Nanobody edits against an HTH LysR-type domain

The surface this nanobody covers is mostly helical and largely nonpolar, with leucines, prolines and aromatic rings alongside a few charged side chains. It belongs to an HTH lysR-type domain-containing protein from Pseudomonadota, and the sequence may represent just one domain of it.

Target: MMAGRFPPLSTLRAFEAAARHLSFTQAAAELFMTQAAINHQIKTLEEWLGLKLFRQMNRRQLLTDKGQAYMAPIQDAL

Starting nanobody: DVQLQASGGGSVQAGGSLRLSCVASQNPSDIIIMGWYRQVPGSQRERVALIFYGDADFAGSVEGRFTISRDNAKNSIYLQMNNLKPEDSAVYYCRAIGTRSYWGQGTQVTVSS

A model of the two together, with the target as the first chain:
Amino acid sequence: MMAGRFPPLSTLRAFEAAARHLSFTQAAAELFMTQAAINHQIKTLEEWLGLKLFRQMNRRQLLTDKGQAYMAPIQDAL
Amino acid sequence: DVQLQASGGGSVQAGGSLRLSCVASQNPSDIIIMGWYRQVPGSQRERVALIFYGDADFAGSVEGRFTISRDNAKNSIYLQMNNLKPEDSAVYYCRAIGTRSYWGQGTQVTVSS
């Protein structure tokens, strides 16, 4: 039986890389993924959590307050 | 505040099995990852297994021998350790990760040849 609809652990790895770089492009390069795939992973995680982890300002990726709060514990856990 | 209580450690001969349990006092919505870490005296604490909802990741040294599961109704995770080796001897700690990190007290696992 498939557990099916919950986010895979890869969404956390995408978040951790994107949070370190503040750049989906650089996270994608590090993880050997496309930028579109990173964006999808982040959106999937955000939808599942019911909150935003990133926001855009002037074409830059910034962490939200929740994104900031999760960054260190998740980075340390992975 | 979250308190974690680990149990199930003990002594076993190589090739044997043990099942560790970790019960959380509550499951606040910000807790998204739980897992097991282990530490041998004189070494850094190392990651053994993580569980994120129904997805799991393992350290290479335990891949194929250990499994992790979660029972949300009981606020618990379990580590099934099969085909144990003397190198698996350590104090095992459970951990819950959200916007804060919580650690349980350790449970000793000793595997003799």

Residues are numbered sequentially along each chain, not by an antibody scheme. Every structure and every effect on binding here is computed from a model of the interface, not measured. Each round edits the best design so far, initially the starting nanobody.

1. What happens when p.Phe52Ala trims a CDR2 ring to a methyl group? Result: The variant is a poorer predicted binder and is dropped. Phe52 lies against target Pro7, Pro8, Leu9, Leu12 and Leu45, whereas alanine reaches only Leu9. The binder shifts, bringing its Ile32 and Met34 into new contacts, but these apparently cannot replace a ring that fills the nonpolar patch.

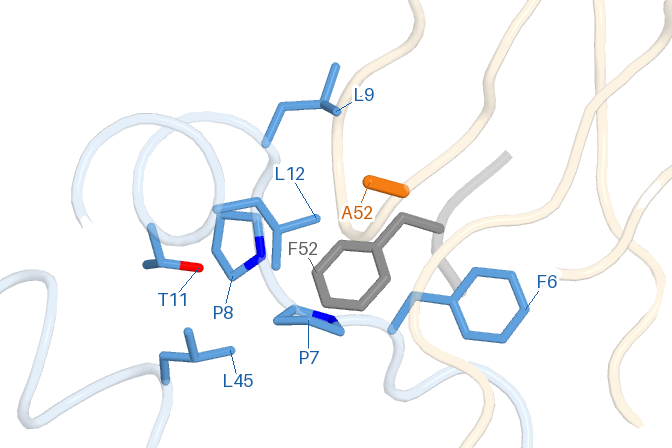
The p.Phe52Ala edit, with the old side chain gray, the new one orange and target residues, including Pro7, Leu9, Leu12 and Leu45, blue. These views use one predicted model apiece and draw its polar contacts as dashes; the text counts only contacts that most of the models share.

2. Does removing a CDR2 hydroxyl with p.Tyr53Phe matter? Result: Predicted binding is about the same, and tyrosine stays. Phenylalanine loses the hydrogen bond to target Trp48 but still rests against Phe6, Pro7 and Trp48, suggesting that the bond adds little.

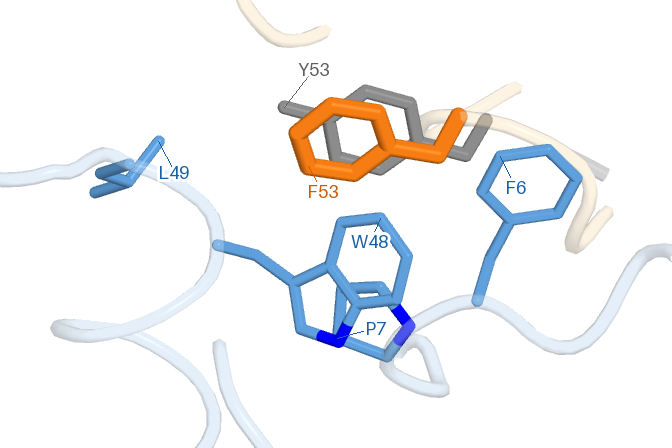
The p.Tyr53Phe edit beside target Phe6, Pro7, Trp48 and Leu49.

3. What comes of moving a side-chain branch in CDR2 with p.Leu50Ile? Result: The variant scores level with the best design so far and is not adopted. Leucine only grazes target Ala77 and Leu78, and isoleucine does likewise while also brushing Leu9. Either nonpolar shape seems to fit.

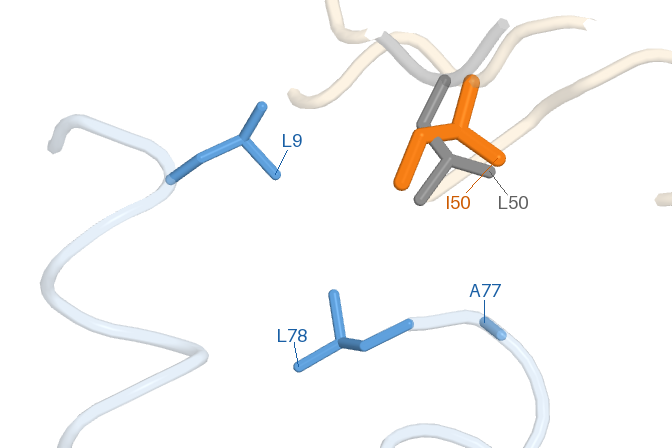
The p.Leu50Ile edit near target Leu9, Ala77 and Leu78.

4. How does a charge reversal in CDR1, p.Asp30Arg, fare? Result: It is expected to reduce affinity, so aspartate stays. The backbone of Asp30 hydrogen-bonds to target Tyr70, while arginine bonds instead to the backbone of target Leu49. The longer, positive side chain finds a partner, but the exchange appears unfavorable.

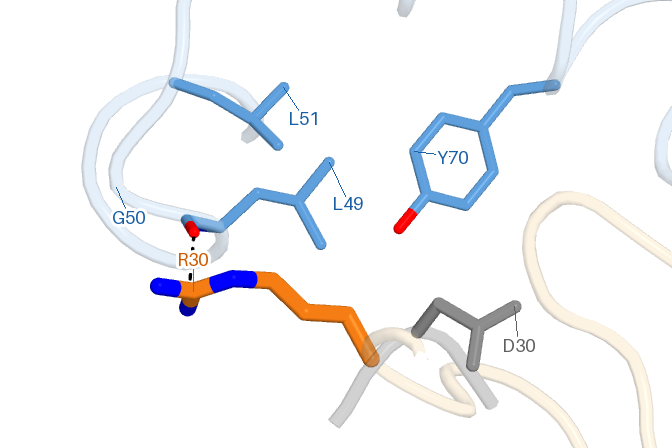
The p.Asp30Arg edit with target Leu49, Gly50, Leu51 and Tyr70.

5. What if p.Asp30Asn makes the same position neutral? Result: This variant also scores below the best design so far and is set aside. The backbone hydrogen bond to target Tyr70 survives, so the contacts do not explain the loss. Both replacements remove a negative charge, which may be what matters.

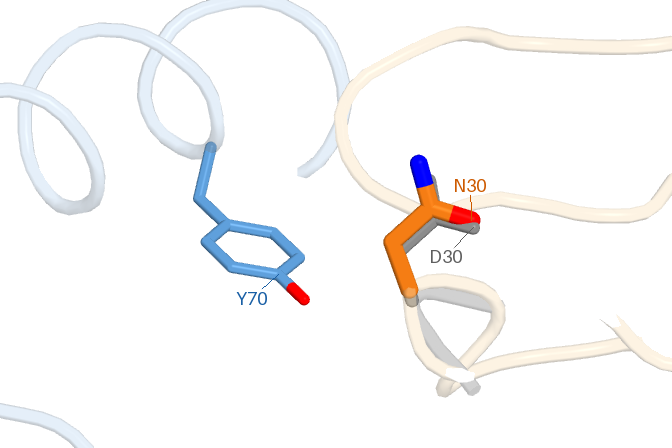
The p.Asp30Asn edit next to target Tyr70.

6. What does p.Gly98Leu do by adding a branched side chain to CDR3? Result: The variant is a far poorer predicted binder and is discarded. Gly98 makes only glancing contact with target Tyr70 and Pro73, yet with leucine the nanobody cannot be placed reliably. The loop may need glycine's small size or its backbone freedom.

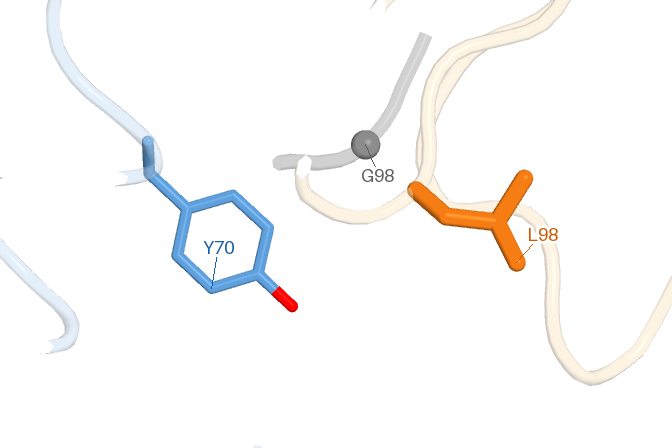
The p.Gly98Leu edit beside target Tyr70.

7. How does a flat ring at that position, p.Gly98Phe, compare? Result: It scores far below the best design so far, and glycine remains. An aromatic ring could in principle stack with target Tyr70, but glycine's light contact gives way to an uncertain binding arrangement. Bulk is again a plausible cause.

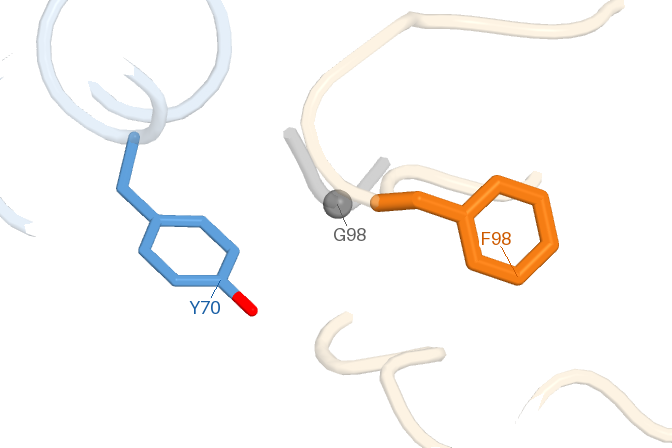
The p.Gly98Phe edit beside target Tyr70.

8. What follows when p.Ile97Val shortens a CDR3 side chain by one carbon? Result: The edit is expected to enhance affinity and is carried forward. Valine sits against target Pro73 and Ala77, just as isoleucine does, so the contacts alone do not explain the gain. Perhaps the smaller group settles more easily against this helix.

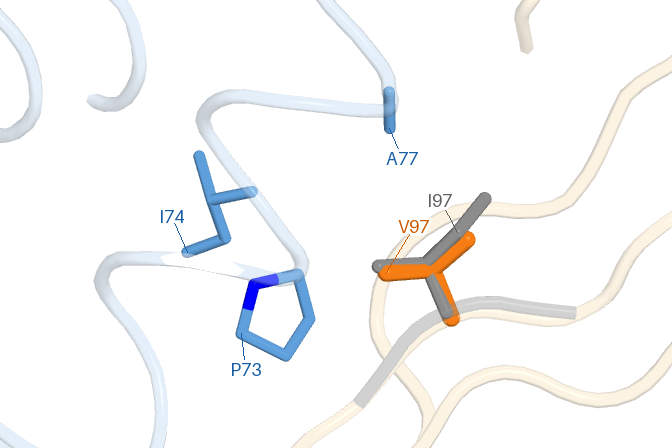
The p.Ile97Val edit with target Pro73, Ile74 and Ala77.

9. What is the effect of p.Gly54Met, which adds a flexible side chain to CDR2? Result: Expected affinity hardly changes, and the edit is left behind. Methionine turns glycine's faint contact with target Phe6 into proper packing. Any benefit may be offset by the cost of ordering a long side chain.

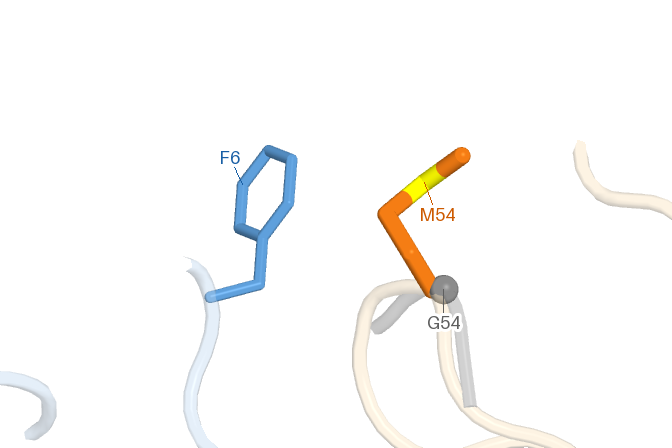
The p.Gly54Met edit next to target Phe6.

10. Does making CDR3 more hydrophobic with p.Thr99Ile change anything? Result: The variant is a comparable predicted binder, so threonine stays. Both side chains lie against target Ala69 and Tyr70, suggesting that their shared branched shape suffices. Binder Arg47 is also no longer close to the like-charged target Arg13, without evident benefit.

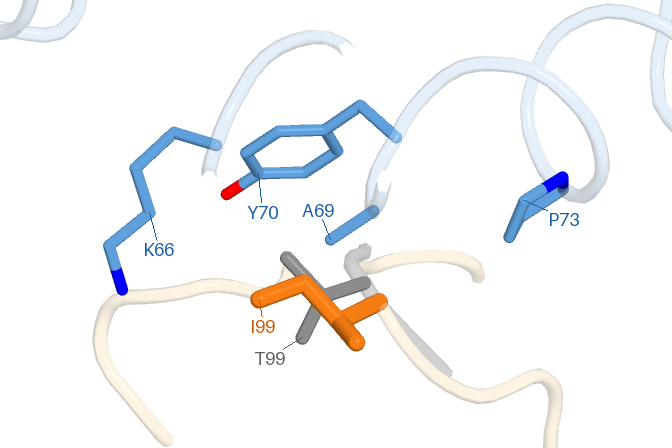
The p.Thr99Ile edit among target Lys66, Ala69, Tyr70 and Pro73.

11. What about exchanging one positive CDR3 residue for another, p.Arg95Lys? Result: It scores about even with the best design so far, which keeps arginine. In that design Arg95 leans on target Ala77, whereas lysine only skims Asp76 and Ala77. The close approach of binder Arg47 to target Arg13 also disappears, so small effects may cancel.

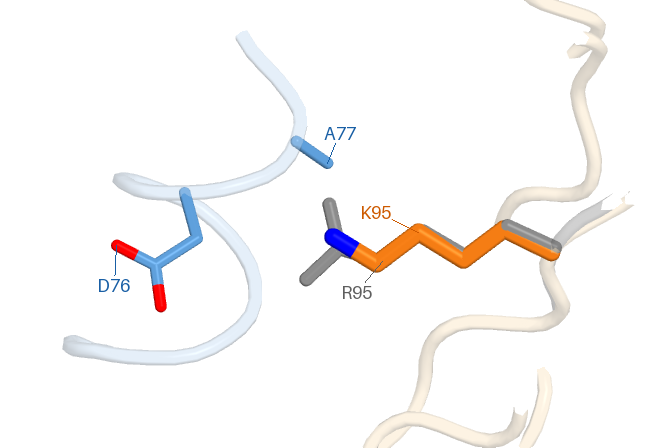
The p.Arg95Lys edit near target Asp76 and Ala77.

12. How does CDR2 respond to the polar ring of p.Leu50His? Result: The variant is expected to be a much weaker binder and is rejected. Histidine presses on target Ala77 more closely than leucine does, but the nanobody shifts. Its framework residues Tyr37 and Arg47 lose their hydrogen bonds to the backbone of target Ala77 and Leu78, which probably outweighs new packing at target Phe6 and Pro7.

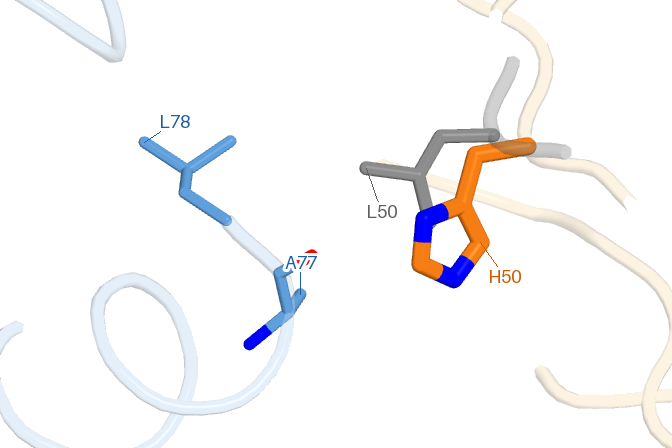
The p.Leu50His edit with target Ala77 and Leu78.

13. Where does a longer, unbranched CDR3 side chain, p.Val97Met, lead? Result: It is expected to reduce affinity sharply, and valine is retained. Valine fits against target Pro73 and Ala77, while methionine leaves no dependable model of the complex. Together with the isoleucine comparison, this suggests that room here is limited.

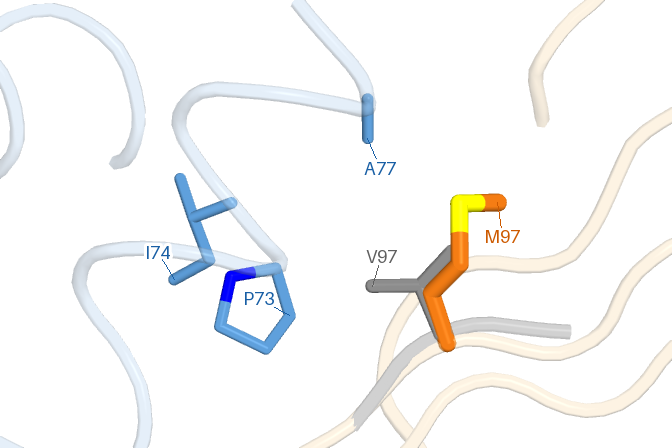
The p.Val97Met edit with target Pro73, Ile74 and Ala77.

14. What happens when p.Gly98Trp puts the largest side chain into CDR3? Result: The variant scores far below the best design so far and is dropped. Like glycine, tryptophan merely brushes target Tyr70 and Pro73. Binder Asp30 loses its backbone bond to Tyr70, and contact with target Ile74 passes from binder Ile32 to Ile33. Bulk here seems to disturb CDR1 while adding little itself.

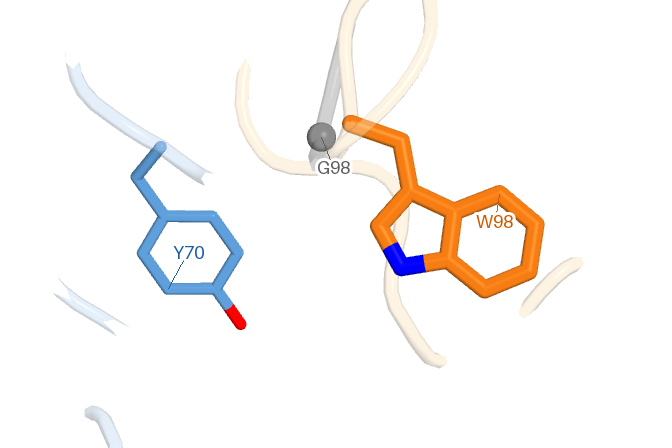
The p.Gly98Trp edit beside target Tyr70.

15. What does trading a CDR2 ring for a flexible, charged chain, p.Tyr53Lys, bring? Result: The variant is a better predicted binder and becomes the best design so far. Tyrosine at this stage contacts target Phe6 and Pro7, while lysine lies along Pro8 and Trp48, probably using its hydrocarbon stem. Binder Ile32 gains target Leu12 and cedes target Ile74 to binder Ile33, and binder Arg47 is no longer near target Arg13. The gain may reflect this wider adjustment.

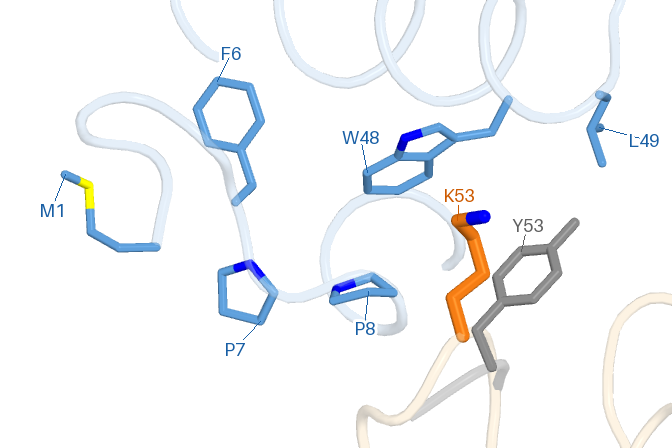
The p.Tyr53Lys edit with target residues including Phe6, Pro7, Pro8 and Trp48.

16. How does an acid in CDR2, p.Leu50Glu, fare? Result: The variant is expected to be a far weaker binder, so leucine stays. Leu50 now nestles against target Leu78, and with glutamate the nanobody's placement becomes unreliable. Burying a charge is probably costly, and the isoleucine and histidine outcomes likewise point to a nonpolar site.

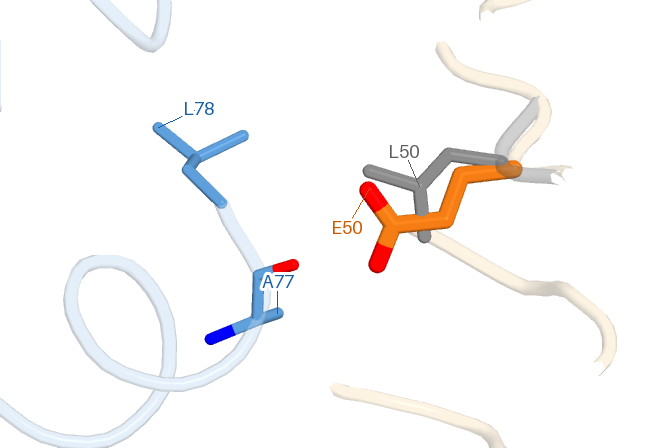
The p.Leu50Glu variant laid onto the earlier design's pose, near target Ala77 and Leu78.

17. What if p.Phe52Ile replaces a CDR2 ring with a branched hydrocarbon? Result: It scores far below the best design so far and is not kept. Phenylalanine now spans target Pro8, Leu9, Leu12, Leu45 and Trp48, and isoleucine loses Leu9 and Leu45. Binder Leu50 also leaves target Leu78, and a new hydrogen bond from binder Lys53 to the Trp48 backbone does not compensate. As with alanine, being nonpolar seems insufficient without the ring's reach.

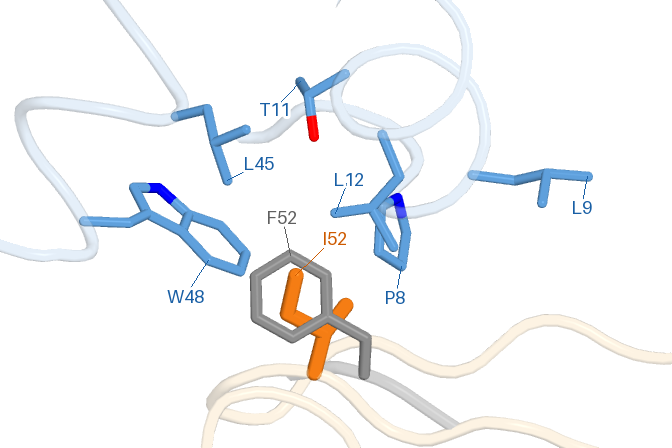
The p.Phe52Ile edit amid target Pro8, Leu9, Leu12, Leu45 and Trp48.

18. What comes of removing an acidic CDR2 side chain with p.Asp55Gly? Result: The edit is expected to reduce affinity greatly and is discarded. Aspartate lies against target Pro7, Pro8 and Leu9 and hydrogen-bonds to the Leu9 backbone, whereas glycine holds no lasting contact. The nanobody shifts, its Phe52 losing target Leu45 and its Leu50 losing target Leu78. Aspartate probably anchors the loop at the start of this helix, where exposed backbone amides suit a carboxylate.

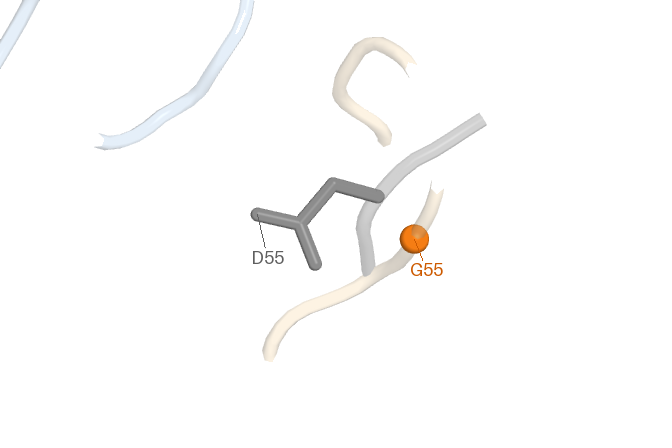
The p.Asp55Gly edit, with the old binder laid onto the new pose and no target residue near enough to draw.

The best design overall carries p.Ile97Val/p.Tyr53Lys. It is a far better predicted binder than the starting nanobody, and its interface is modelled with confidence.

Final nanobody: DVQLQASGGGSVQAGGSLRLSCVASQNPSDIIIMGWYRQVPGSQRERVALIFKGDADFAGSVEGRFTISRDNAKNSIYLQMNNLKPEDSAVYYCRAVGTRSYWGQGTQVTVSS

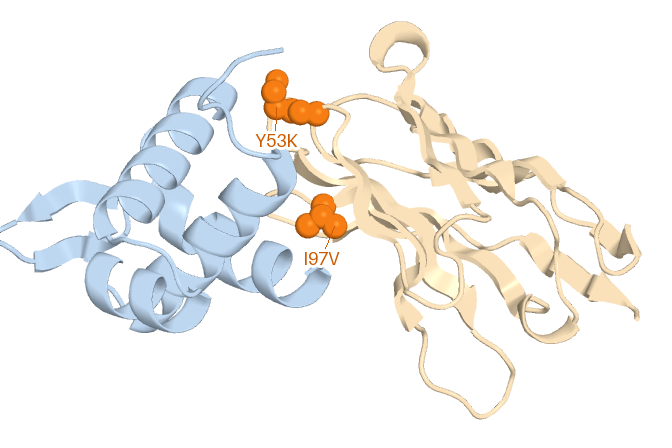
The whole final complex, with the target pale blue, the binder pale orange and the side chains of p.Ile97Val/p.Tyr53Lys as orange spheres.

What, then, does this target want from a binder? In CDR2, the predictions favor a broad aromatic ring at position 52, an aspartate at 55 bonded to the target Leu9 backbone, and leucine or isoleucine at 50. At 53, lysine lying along target Pro8 and Trp48 is preferred to tyrosine. In CDR3, they favor a compact valine at 97, against target Pro73 and Ala77, followed by glycine at 98. In CDR1, aspartate is preferred at 30.

Other modelled contacts go untested by direct edits: binder Ile32 and Ile33 cover nonpolar surface, Tyr37 and Arg47 hydrogen-bond to the target backbone, and Asp57 forms a salt bridge with target Arg13. Binder Arg95, paired with target Asp76 in the final model, tolerates the replacement tried, as do positions 54 and 99.

The predictions argue against bulk at binder positions 97 and 98, polar or charged groups at 50, smaller side chains at 52, and giving up the aspartate at 30 or 55.